# Reading a Helical Binder Against a VapC Ribonuclease, One Mutation at a Time

Let's begin with the surface we want to cover. It is a patch made mostly of helices, and its middle is greasy: leucines, an isoleucine, a phenylalanine and a proline, with several small alanines between them. Around that lie polar groups, including glutamines, a glutamate and an arginine. The target is the ribonuclease VapC from Verrucomicrobiota, and VapC proteins are best known as the toxin half of toxin–antitoxin pairs.

No experiment stands behind what follows: the structures and the binding outcomes are all computed.

The target: MKAASLDSSAWIEIAHRGANAAAFLQALADPASVIVSTIALYEVWKYSSVHGDETRANQLLEFMQQGIVVPPDSHLAIQAARLSIRHKLAMADSLIYATALAHNTILWTQDDDFKTLPHVRHLAKARNV

The starting binder: MKKKEKKLRKKARKRISKAIDLLIALFGISKAYKNDKKLKDLYKRLIDKIVEVQEALDNGEFDDLEELIEDVKKLRSEVKEFLEEIKQ

Folding the sequences together gives this model.
């Protein structure tokens, strides 16, 4: 399995025990190969705090930090800006994607904004069964 | 349709959810136990079995589903024992 990055949608799917949770957990089989953008930490903590509480949000971030946490530096910020222009990505998405590319990972996501991009594994949100 | 099929679907979904809880727990200790072959084996086996259950649910293959649910139960027991052993 190639090294993996997950965007916020993938982490949240795991937390919700959603239909794609097992597939995303398969991408996490080797934590030494899992890259976690600090932008994803921001988005997940905010989402979990709003839709739950801070205790749950803190627990989820502790889970995420079993991977390798990477903050953007100036070089990564500029690369993210280039990707944002090229692929019409929002700022947060471009930073997460740039981080995934810089670390030679596959980005796992449910977000349709990444669907057609190279080095992305997109899983459509499953319909209720 | 059949009451038995509805009950099996509910049981399978519950087993998947509980199995995911254990995968989250295994991942949560994976940094500390990065070279543990049993952890890696249990993680992979549990993932593979969950995928089998989800495919049977999607395809309506209820004859296979009962056996798969039992396989998940046994594997969950192995994972629980592993997690208790390392708690010390």

The binder is a small helical protein, and two of its helices meet the target. On helix 1, the binder's Ile20, Leu23, Ile24 and Phe27 cover the greasy middle, touching the target's Ile14, Leu25, Leu28, Pro31 and Phe63. Binder Asp21 forms a salt bridge with target Arg17, and binder Lys31 lies against target Gln66. On helix 2, binder Tyr43 and Ile47 meet target Leu25, with Ala29 and Gln26 beside it, while binder Gln54 hydrogen-bonds to the backbone of target Ala19. This is our first parent sequence.

## 1. R9P + I47F

Our first variant puts proline at position 9 of helix 1 and phenylalanine at position 47 of helix 2. If R9P + I47F is tested, it should come out behind the parent sequence. Position 9 has no steady target contact before or after. Phe47 keeps the isoleucine's contacts with target Leu25 and Gln26 and adds Leu28 and Ala29. Nearby, binder Tyr43 loses its hydrogen bond to the backbone of target Leu25. So more contact at 47 does not bring a better prediction. Proline tends to disturb a helix, which may be part of the cost, but the pair cannot be separated. The parent sequence stays.

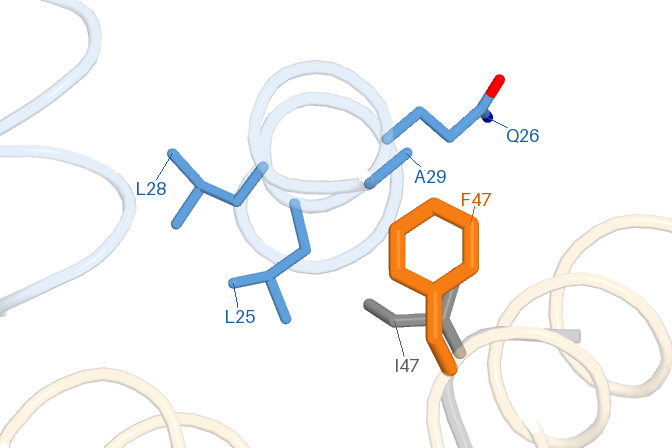
Close-up of I47F, old side chain gray, new one orange and target residues Leu25, Gln26, Leu28 and Ala29 blue, with the old binder laid onto the new pose. Throughout, dashed lines are the polar contacts of just the one model drawn; the text follows the consensus of the predictions, so the two can differ.

## 2. K31L

Now a single mutation near the end of helix 1, from the same parent sequence. As a result of K31L, affinity toward the target is predicted to be lost. In the parent sequence, Lys31 lies along target Gln66; Leu31 has no steady partner at all. Binder Asp21 gains a salt bridge with target Arg56, yet that does not rescue the prediction. A plausible reason is polarity: leucine cannot hydrogen-bond, and the neighbor here is a glutamine. We keep the lysine.

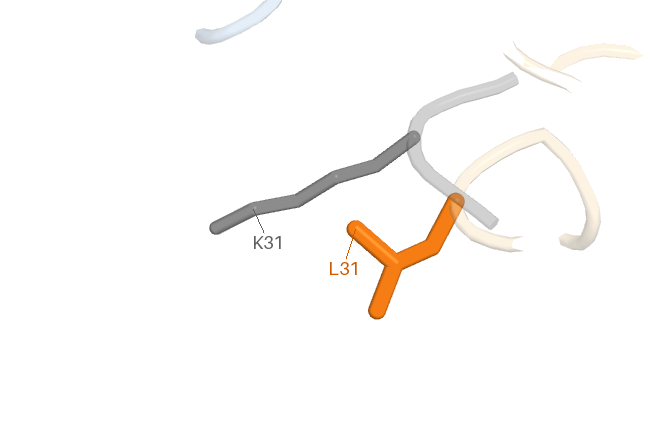
Close-up of K31L, with the old binder laid onto the new pose and no target residue close enough to be drawn.

## 3. K31T + I50L

The same position again, this time with threonine, joined by a leucine at position 50 of helix 2. K31T + I50L in the binder: likely on par with the parent sequence. Thr31 gives up the lysine's packing but hydrogen-bonds through its side chain to the backbone of target Gln66. Leu50, like Ile50 before it, only grazes target Ala22. Threonine's polar group may be what makes up for its shorter reach, although the pairing leaves that open. With no gain predicted, the parent sequence is unchanged.

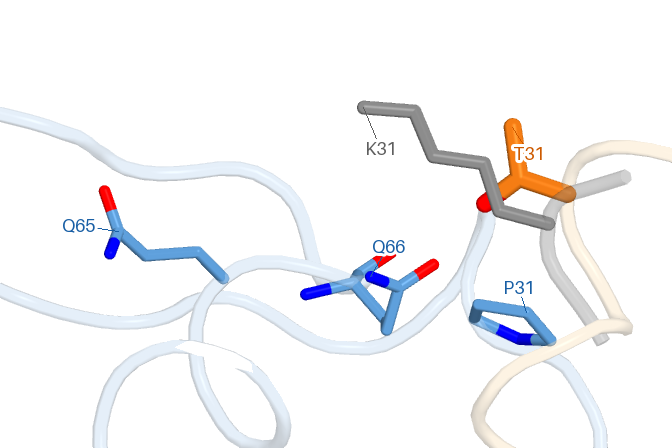
Close-up of K31T with target residues Pro31, Gln65 and Gln66.

## 4. D21N

This one is a clean test of charge, in the middle of helix 1. Carrying D21N, the binder is predicted to attach to the target less firmly. Asp21 has a salt bridge with target Arg17; Asn21 still reaches that arginine, but with a hydrogen bond only. The two side chains are nearly the same size, so the missing negative charge is the likely reason. Contacts shift elsewhere too: binder Tyr43 gains target Pro31, while binder Ile24 loses target Ile14. The aspartate stays in the parent sequence.

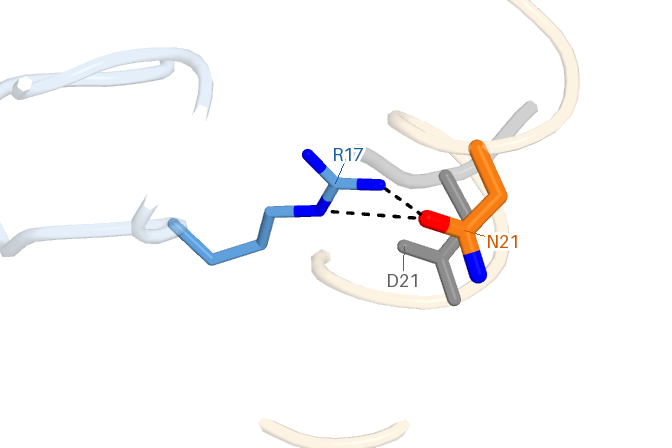
Close-up of D21N with target residue Arg17.

## 5. I20F + Q54K

Here we change one residue on each helix: phenylalanine at position 20 and lysine at position 54. Following I20F + Q54K, this binder is expected to bind the target less tightly. Phe20 keeps the isoleucine's contacts with target Arg17 and Leu25 and adds Ala21. At 54, the glutamine's hydrogen bond to the backbone of target Ala19 disappears, and the lysine merely brushes Gly18 and Ala19. Lysine brings a positive charge to a spot with no acidic partner among its contacts, which may hurt, but phenylalanine could share the blame. Neither mutation is carried forward.

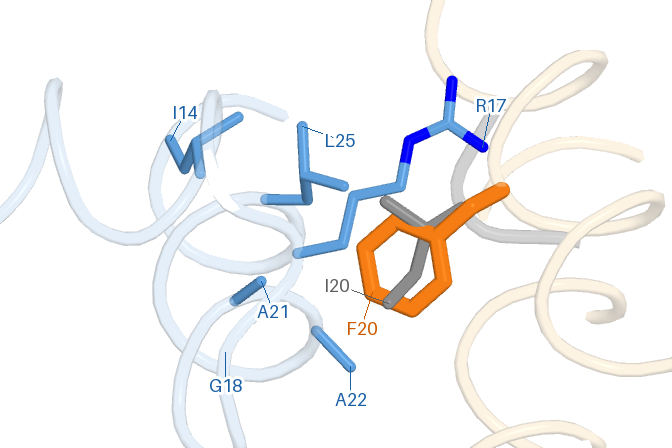
Close-up of I20F with target residues Ile14, Arg17, Gly18, Ala21, Ala22 and Leu25.

## 6. G28Y + I47W

Two large aromatic residues arrive together, one on each helix. Carrying G28Y + I47W, the binder is predicted to bind far worse than the parent sequence. Before the change, Gly28 just touches target Gln66, and Ile47 packs against target Leu25 and Gln26. Afterward the model cannot place either new side chain reliably, so there are no new contacts to interpret. Sheer bulk is a reasonable suspect, at one site or both. We return to the parent sequence.

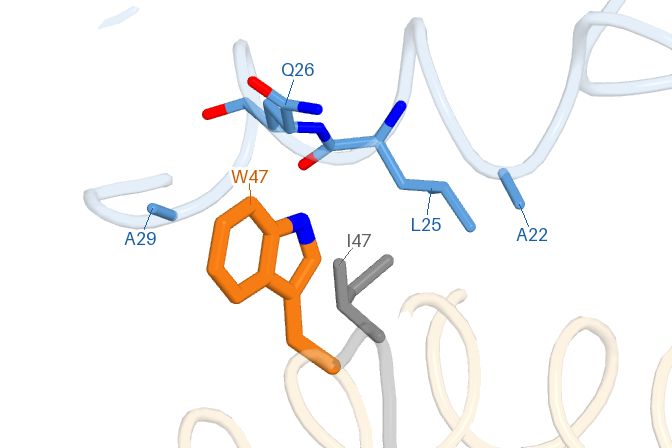
Close-up of I47W with target residues Ala22, Leu25, Gln26 and Ala29.

## 7. I47L

Position 47 once more, alone this time, and with a very modest change. If I47L is tested, it should come out ahead of the parent sequence, by prediction. Leu47 keeps target Leu25 and Gln26 and also reaches Ala29. Around it, binder Tyr43 gains Pro31, Val51 gains Gln26 and Gln54 gains Ala22, while Ile24 loses Ile14 and Phe27 loses Trp11, all on the target. Leucine and isoleucine match in size and greasiness, so the difference probably lies in side-chain shape. This variant becomes the new parent sequence.

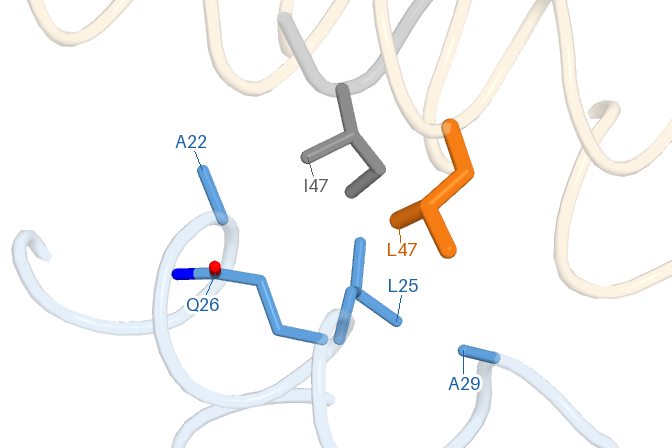
Close-up of I47L with target residues Ala22, Leu25, Gln26 and Ala29.

## 8. F27Y + Q54S

Working from the Leu47 parent sequence, we add a hydroxyl to the ring at position 27 and shorten the side chain at 54. As a result of F27Y + Q54S, affinity toward the target is predicted to be neither gained nor lost. Tyr27 touches the same four target residues as Phe27: Leu28, Pro31, Phe63 and Gln66. Ser54 only skims target Ala22, where Gln54 packs against it. The aromatic ring is kept, which may be why so little changes. The parent sequence holds its place.

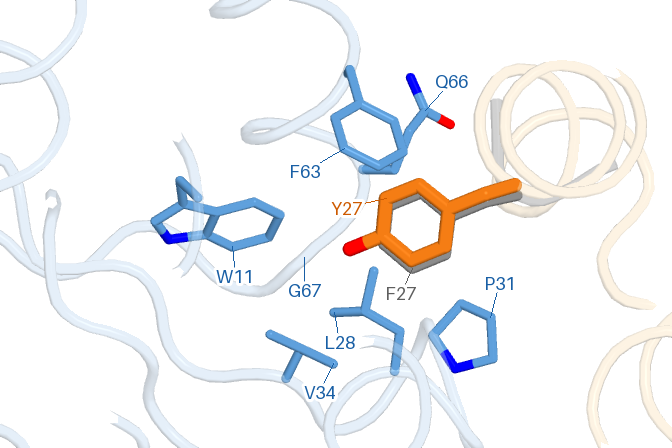
Close-up of F27Y with target residues Trp11, Leu28, Pro31, Val34, Phe63, Gln66 and Gly67.

## 9. L23Y + L47W

Both of these mutations replace a leucine with a larger aromatic residue. L23Y + L47W in the binder: likely a much poorer binder than the parent sequence. Leu23 packs against target Leu25, and Leu47 covers Leu25, Gln26 and Ala29. In the variant, neither replacement settles into a position we can trust. Excess size is again the simplest inference, though we cannot say which residue does more harm. Both leucines remain.

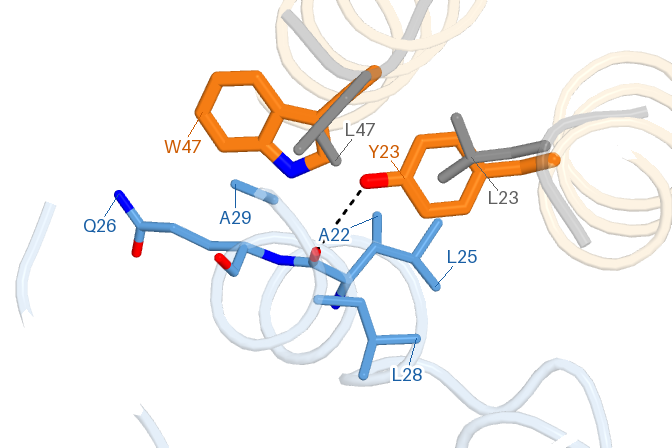
Close-up of L23Y and L47W with target residues Ala22, Leu25, Gln26, Leu28 and Ala29.

## 10. L23E + F27E

What about negative charge in the greasy stretch of helix 1? Carrying L23E + F27E, the binder is predicted to attach to the target far less firmly. The parent sequence has Leu23 against target Leu25, and Phe27 against Leu28, Pro31, Phe63 and Gln66. With two glutamates, the model finds no dependable placement for either side chain. Charged groups are costly to bury among greasy neighbors, and that likely applies here, although the pair does not divide the damage. The parent sequence is unchanged.

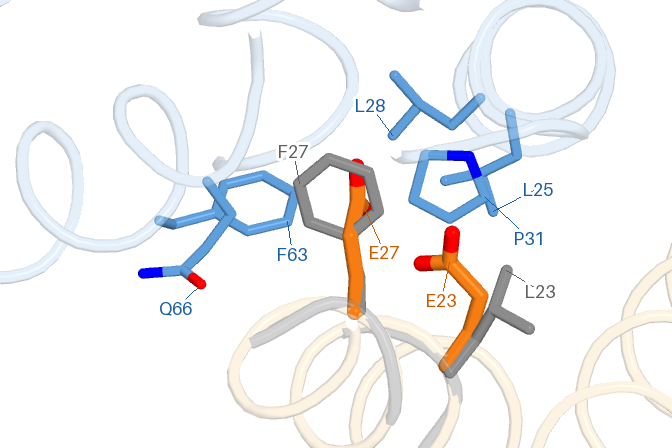
Close-up of L23E and F27E, the variant laid onto the earlier design's pose, with target residues Leu25, Leu28, Pro31, Phe63 and Gln66.

## 11. G28M + K31S

Next, methionine replaces glycine at position 28, and serine replaces lysine at 31. Following G28M + K31S, this binder is predicted to bind the target more tightly. Gly28 has almost no contact to offer; Met28 packs on target Glu62, Phe63 and Gln66. Ser31 does less than the lysine, only grazing Pro31 and Gln66. Methionine's long, greasy side chain plausibly helps beside Phe63, but this variant does not isolate it from K31S. Both mutations enter the new parent sequence.

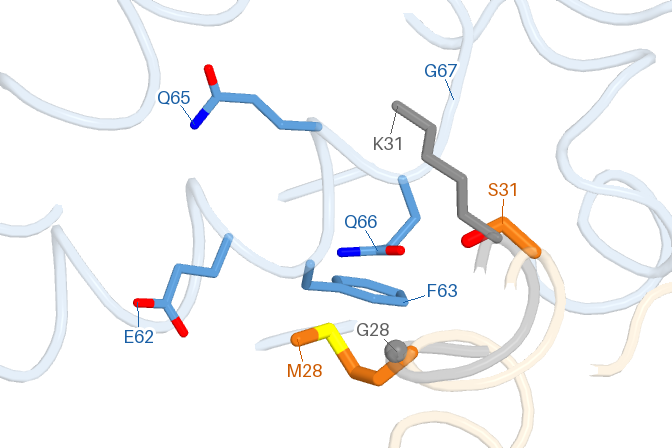
Close-up of G28M and K31S with target residues Glu62, Phe63, Gln65, Gln66 and Gly67.

## 12. I20L

On that parent sequence, we make the isoleucine-to-leucine swap at position 20. Carrying I20L, the binder is predicted to bind worse than the parent sequence. Leu20 still meets target Arg17 and gains Ala21 and Ala22, but it lets go of Leu25. Elsewhere, binder Met28 loses Gln66 and Ile50 loses Ala22. Losing Leu25 may matter, yet Phe20 kept that contact in an earlier variant that also fell behind, so the contacts give only a partial answer. Isoleucine stays at 20.

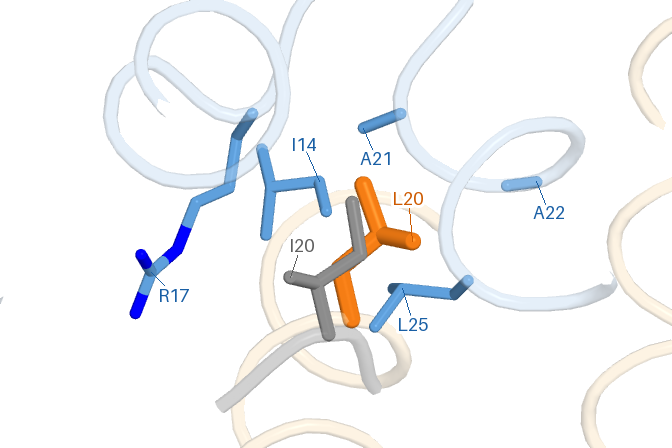
Close-up of I20L with target residues Ile14, Arg17, Ala21, Ala22 and Leu25.

## 13. I24F + V51A

This variant enlarges a side chain on helix 1 and trims one on helix 2. If I24F + V51A is tested, it should come out far behind the parent sequence, by prediction. Phe24 touches the same target residues as Ile24, namely Ile14 and Phe63. Ala51 loses valine's packing on Ala22 and just brushes Gln26. Binder Leu47 also gives up Ala22 and Gln26 while gaining Ala29. These changes do not explain so large a drop, and the pairing hides its source. The parent sequence stays as it is.

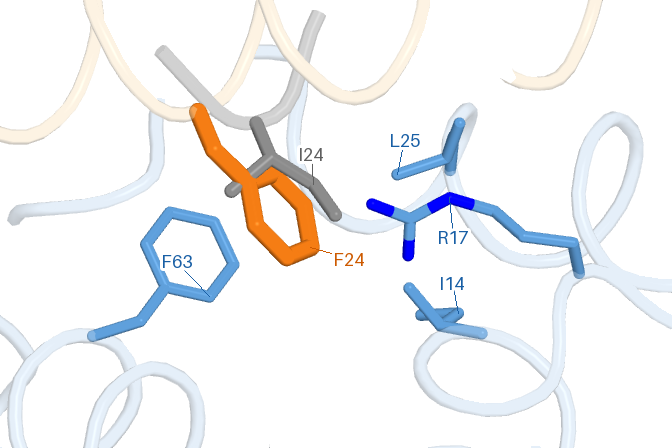
Close-up of I24F with target residues Ile14, Arg17, Leu25 and Phe63.

## 14. S31K + L39W

Lysine returns to position 31, and tryptophan goes in at position 39 of helix 2. As a result of S31K + L39W, affinity toward the target is predicted to be gained. Lys31 hydrogen-bonds through its side chain to the backbone of target Gln65 and packs on Gln66, where serine did little. Leu39 has no steady contact; Trp39 packs on target Pro31. Binder Tyr43 also regains Pro31, and Leu47 regains Ala29. A broad aromatic beside a proline is usually favorable, so tryptophan may contribute, but the credit is shared. This variant is the new parent sequence.

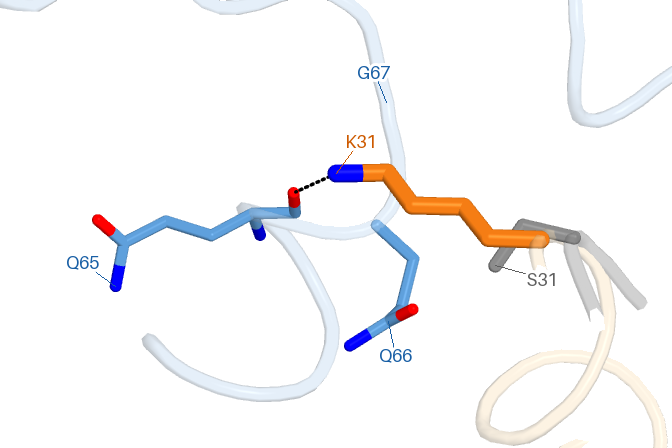
Close-up of S31K with target residues Gln65, Gln66 and Gly67.

## 15. F27Y + L47Y

Tyrosine now goes in at both 27 and 47. F27Y + L47Y in the binder: likely a far poorer binder than the parent sequence. Tyr27 again keeps all of phenylalanine's contacts. Tyr47 holds target Ala29 and picks up Gln26 but loses Leu25, and binder Ile50 loses Leu25 as well. Since F27Y sat in a level pair earlier, suspicion falls on the bulkier, more polar residue at 47, without proof. Phe27 and Leu47 are kept.

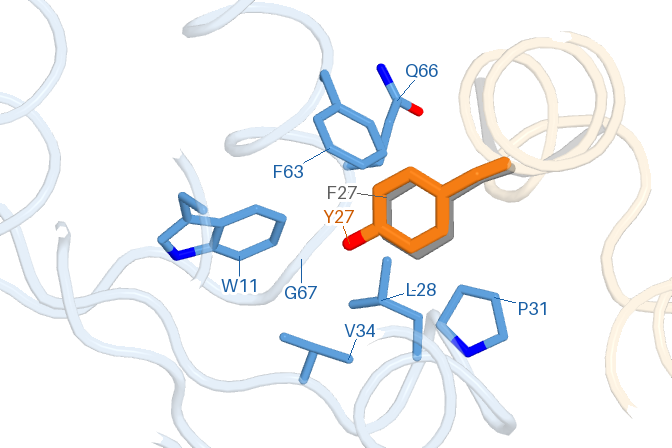
Close-up of F27Y with target residues Trp11, Leu28, Pro31, Val34, Phe63, Gln66 and Gly67.

## 16. S17A

A small, single change toward the start of helix 1. Carrying S17A, the binder is predicted to attach to the target with equal firmness. Ser17 barely meets target Arg17, whereas Ala17 packs against it. Both side chains are tiny, so there is probably little to win or lose here. The parent sequence keeps its serine.

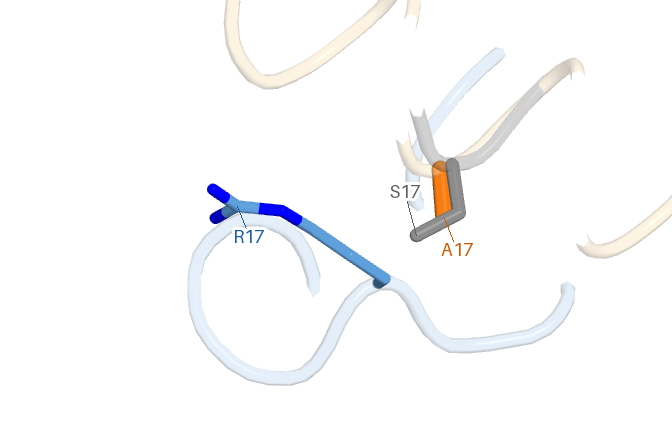
Close-up of S17A with target residue Arg17.

## 17. D21Y + Y43A

Here a tyrosine appears on helix 1 while another is removed from helix 2. Following D21Y + Y43A, this binder is expected to bind the target less tightly. Asp21's salt bridge with target Arg17 gives way to a glancing touch from Tyr21. Tyr43 had hydrogen-bonded to the backbone of Leu28 and packed on Ala29 and Pro31; Ala43 has no steady contact. Binder Trp39 loses Pro31 too. Losing the charge pair probably hurts, as D21N suggested, but Y43A may cost just as much. The parent sequence is not replaced.

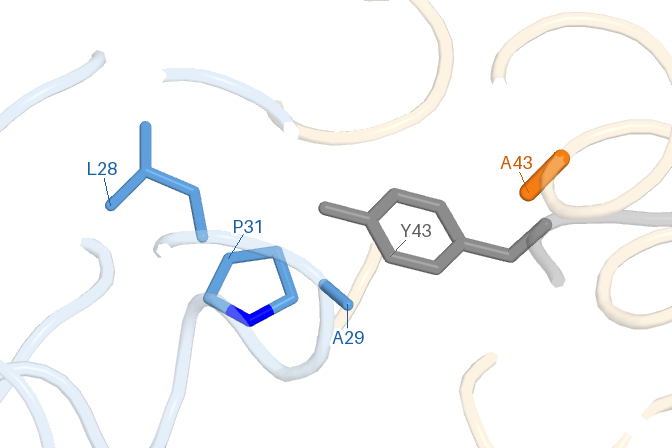
Close-up of Y43A with target residues Leu28, Ala29 and Pro31.

## What this target wants from a binder

The best design overall is the S31K + L39W variant. It differs from the starting binder by G28M, L39W and I47L, with the original lysine back at 31, and it is predicted to bind far better than the start.

The best design: MKKKEKKLRKKARKRISKAIDLLIALFMISKAYKNDKKWKDLYKRLLDKIVEVQEALDNGEFDDLEELIEDVKKLRSEVKEFLEEIKQ

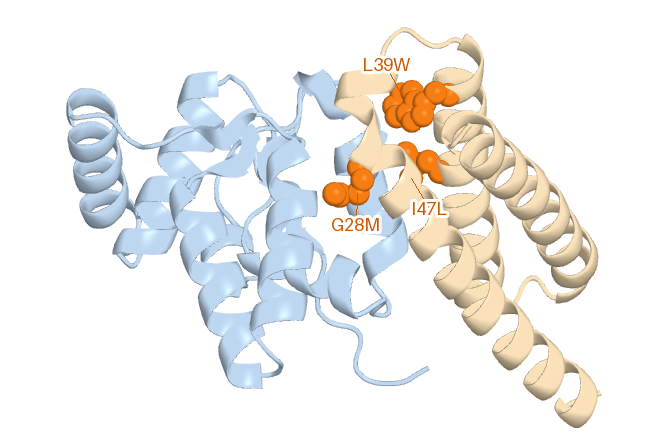
The whole final complex, target pale blue and binder pale orange, with the side chains that differ from the start as orange spheres.

The predictions favor a greasy ridge along helix 1. Position 20 wants isoleucine: leucine alone is predicted to be worse. Leucine at 23 and isoleucine at 24 are best kept, though their replacements were only tried in pairs. Position 27 wants an aromatic ring, with phenylalanine or perhaps tyrosine serving, and glutamate there belongs to a pair with a large predicted loss. At 28, methionine appears in a favorable pair and tyrosine in a very poor one, which points to a long, flexible side chain.

The polar contacts need matching partners. Position 21 wants aspartate facing target Arg17, and removing only its charge already costs predicted affinity. Position 31 wants something polar: lysine serves well, threonine seems tolerable, and leucine is predicted to be worse.

On helix 2, position 47 is the most exacting. Leucine alone improves on isoleucine, while every variant with phenylalanine, tryptophan or tyrosine there falls behind, always in company. Tryptophan at 39 and tyrosine at 43 both meet target Pro31 and look worth keeping, though neither was tested alone. At 54, glutamine is the safe choice, serine may be tolerated, and lysine is doubtful.

So the predictions favor greasy side chains of the right size in the middle and polar or charged ones where the target offers a partner. They advise against acids in the greasy center and large rings at 47. And they carry one caution: a longer list of contacts does not guarantee a better binder.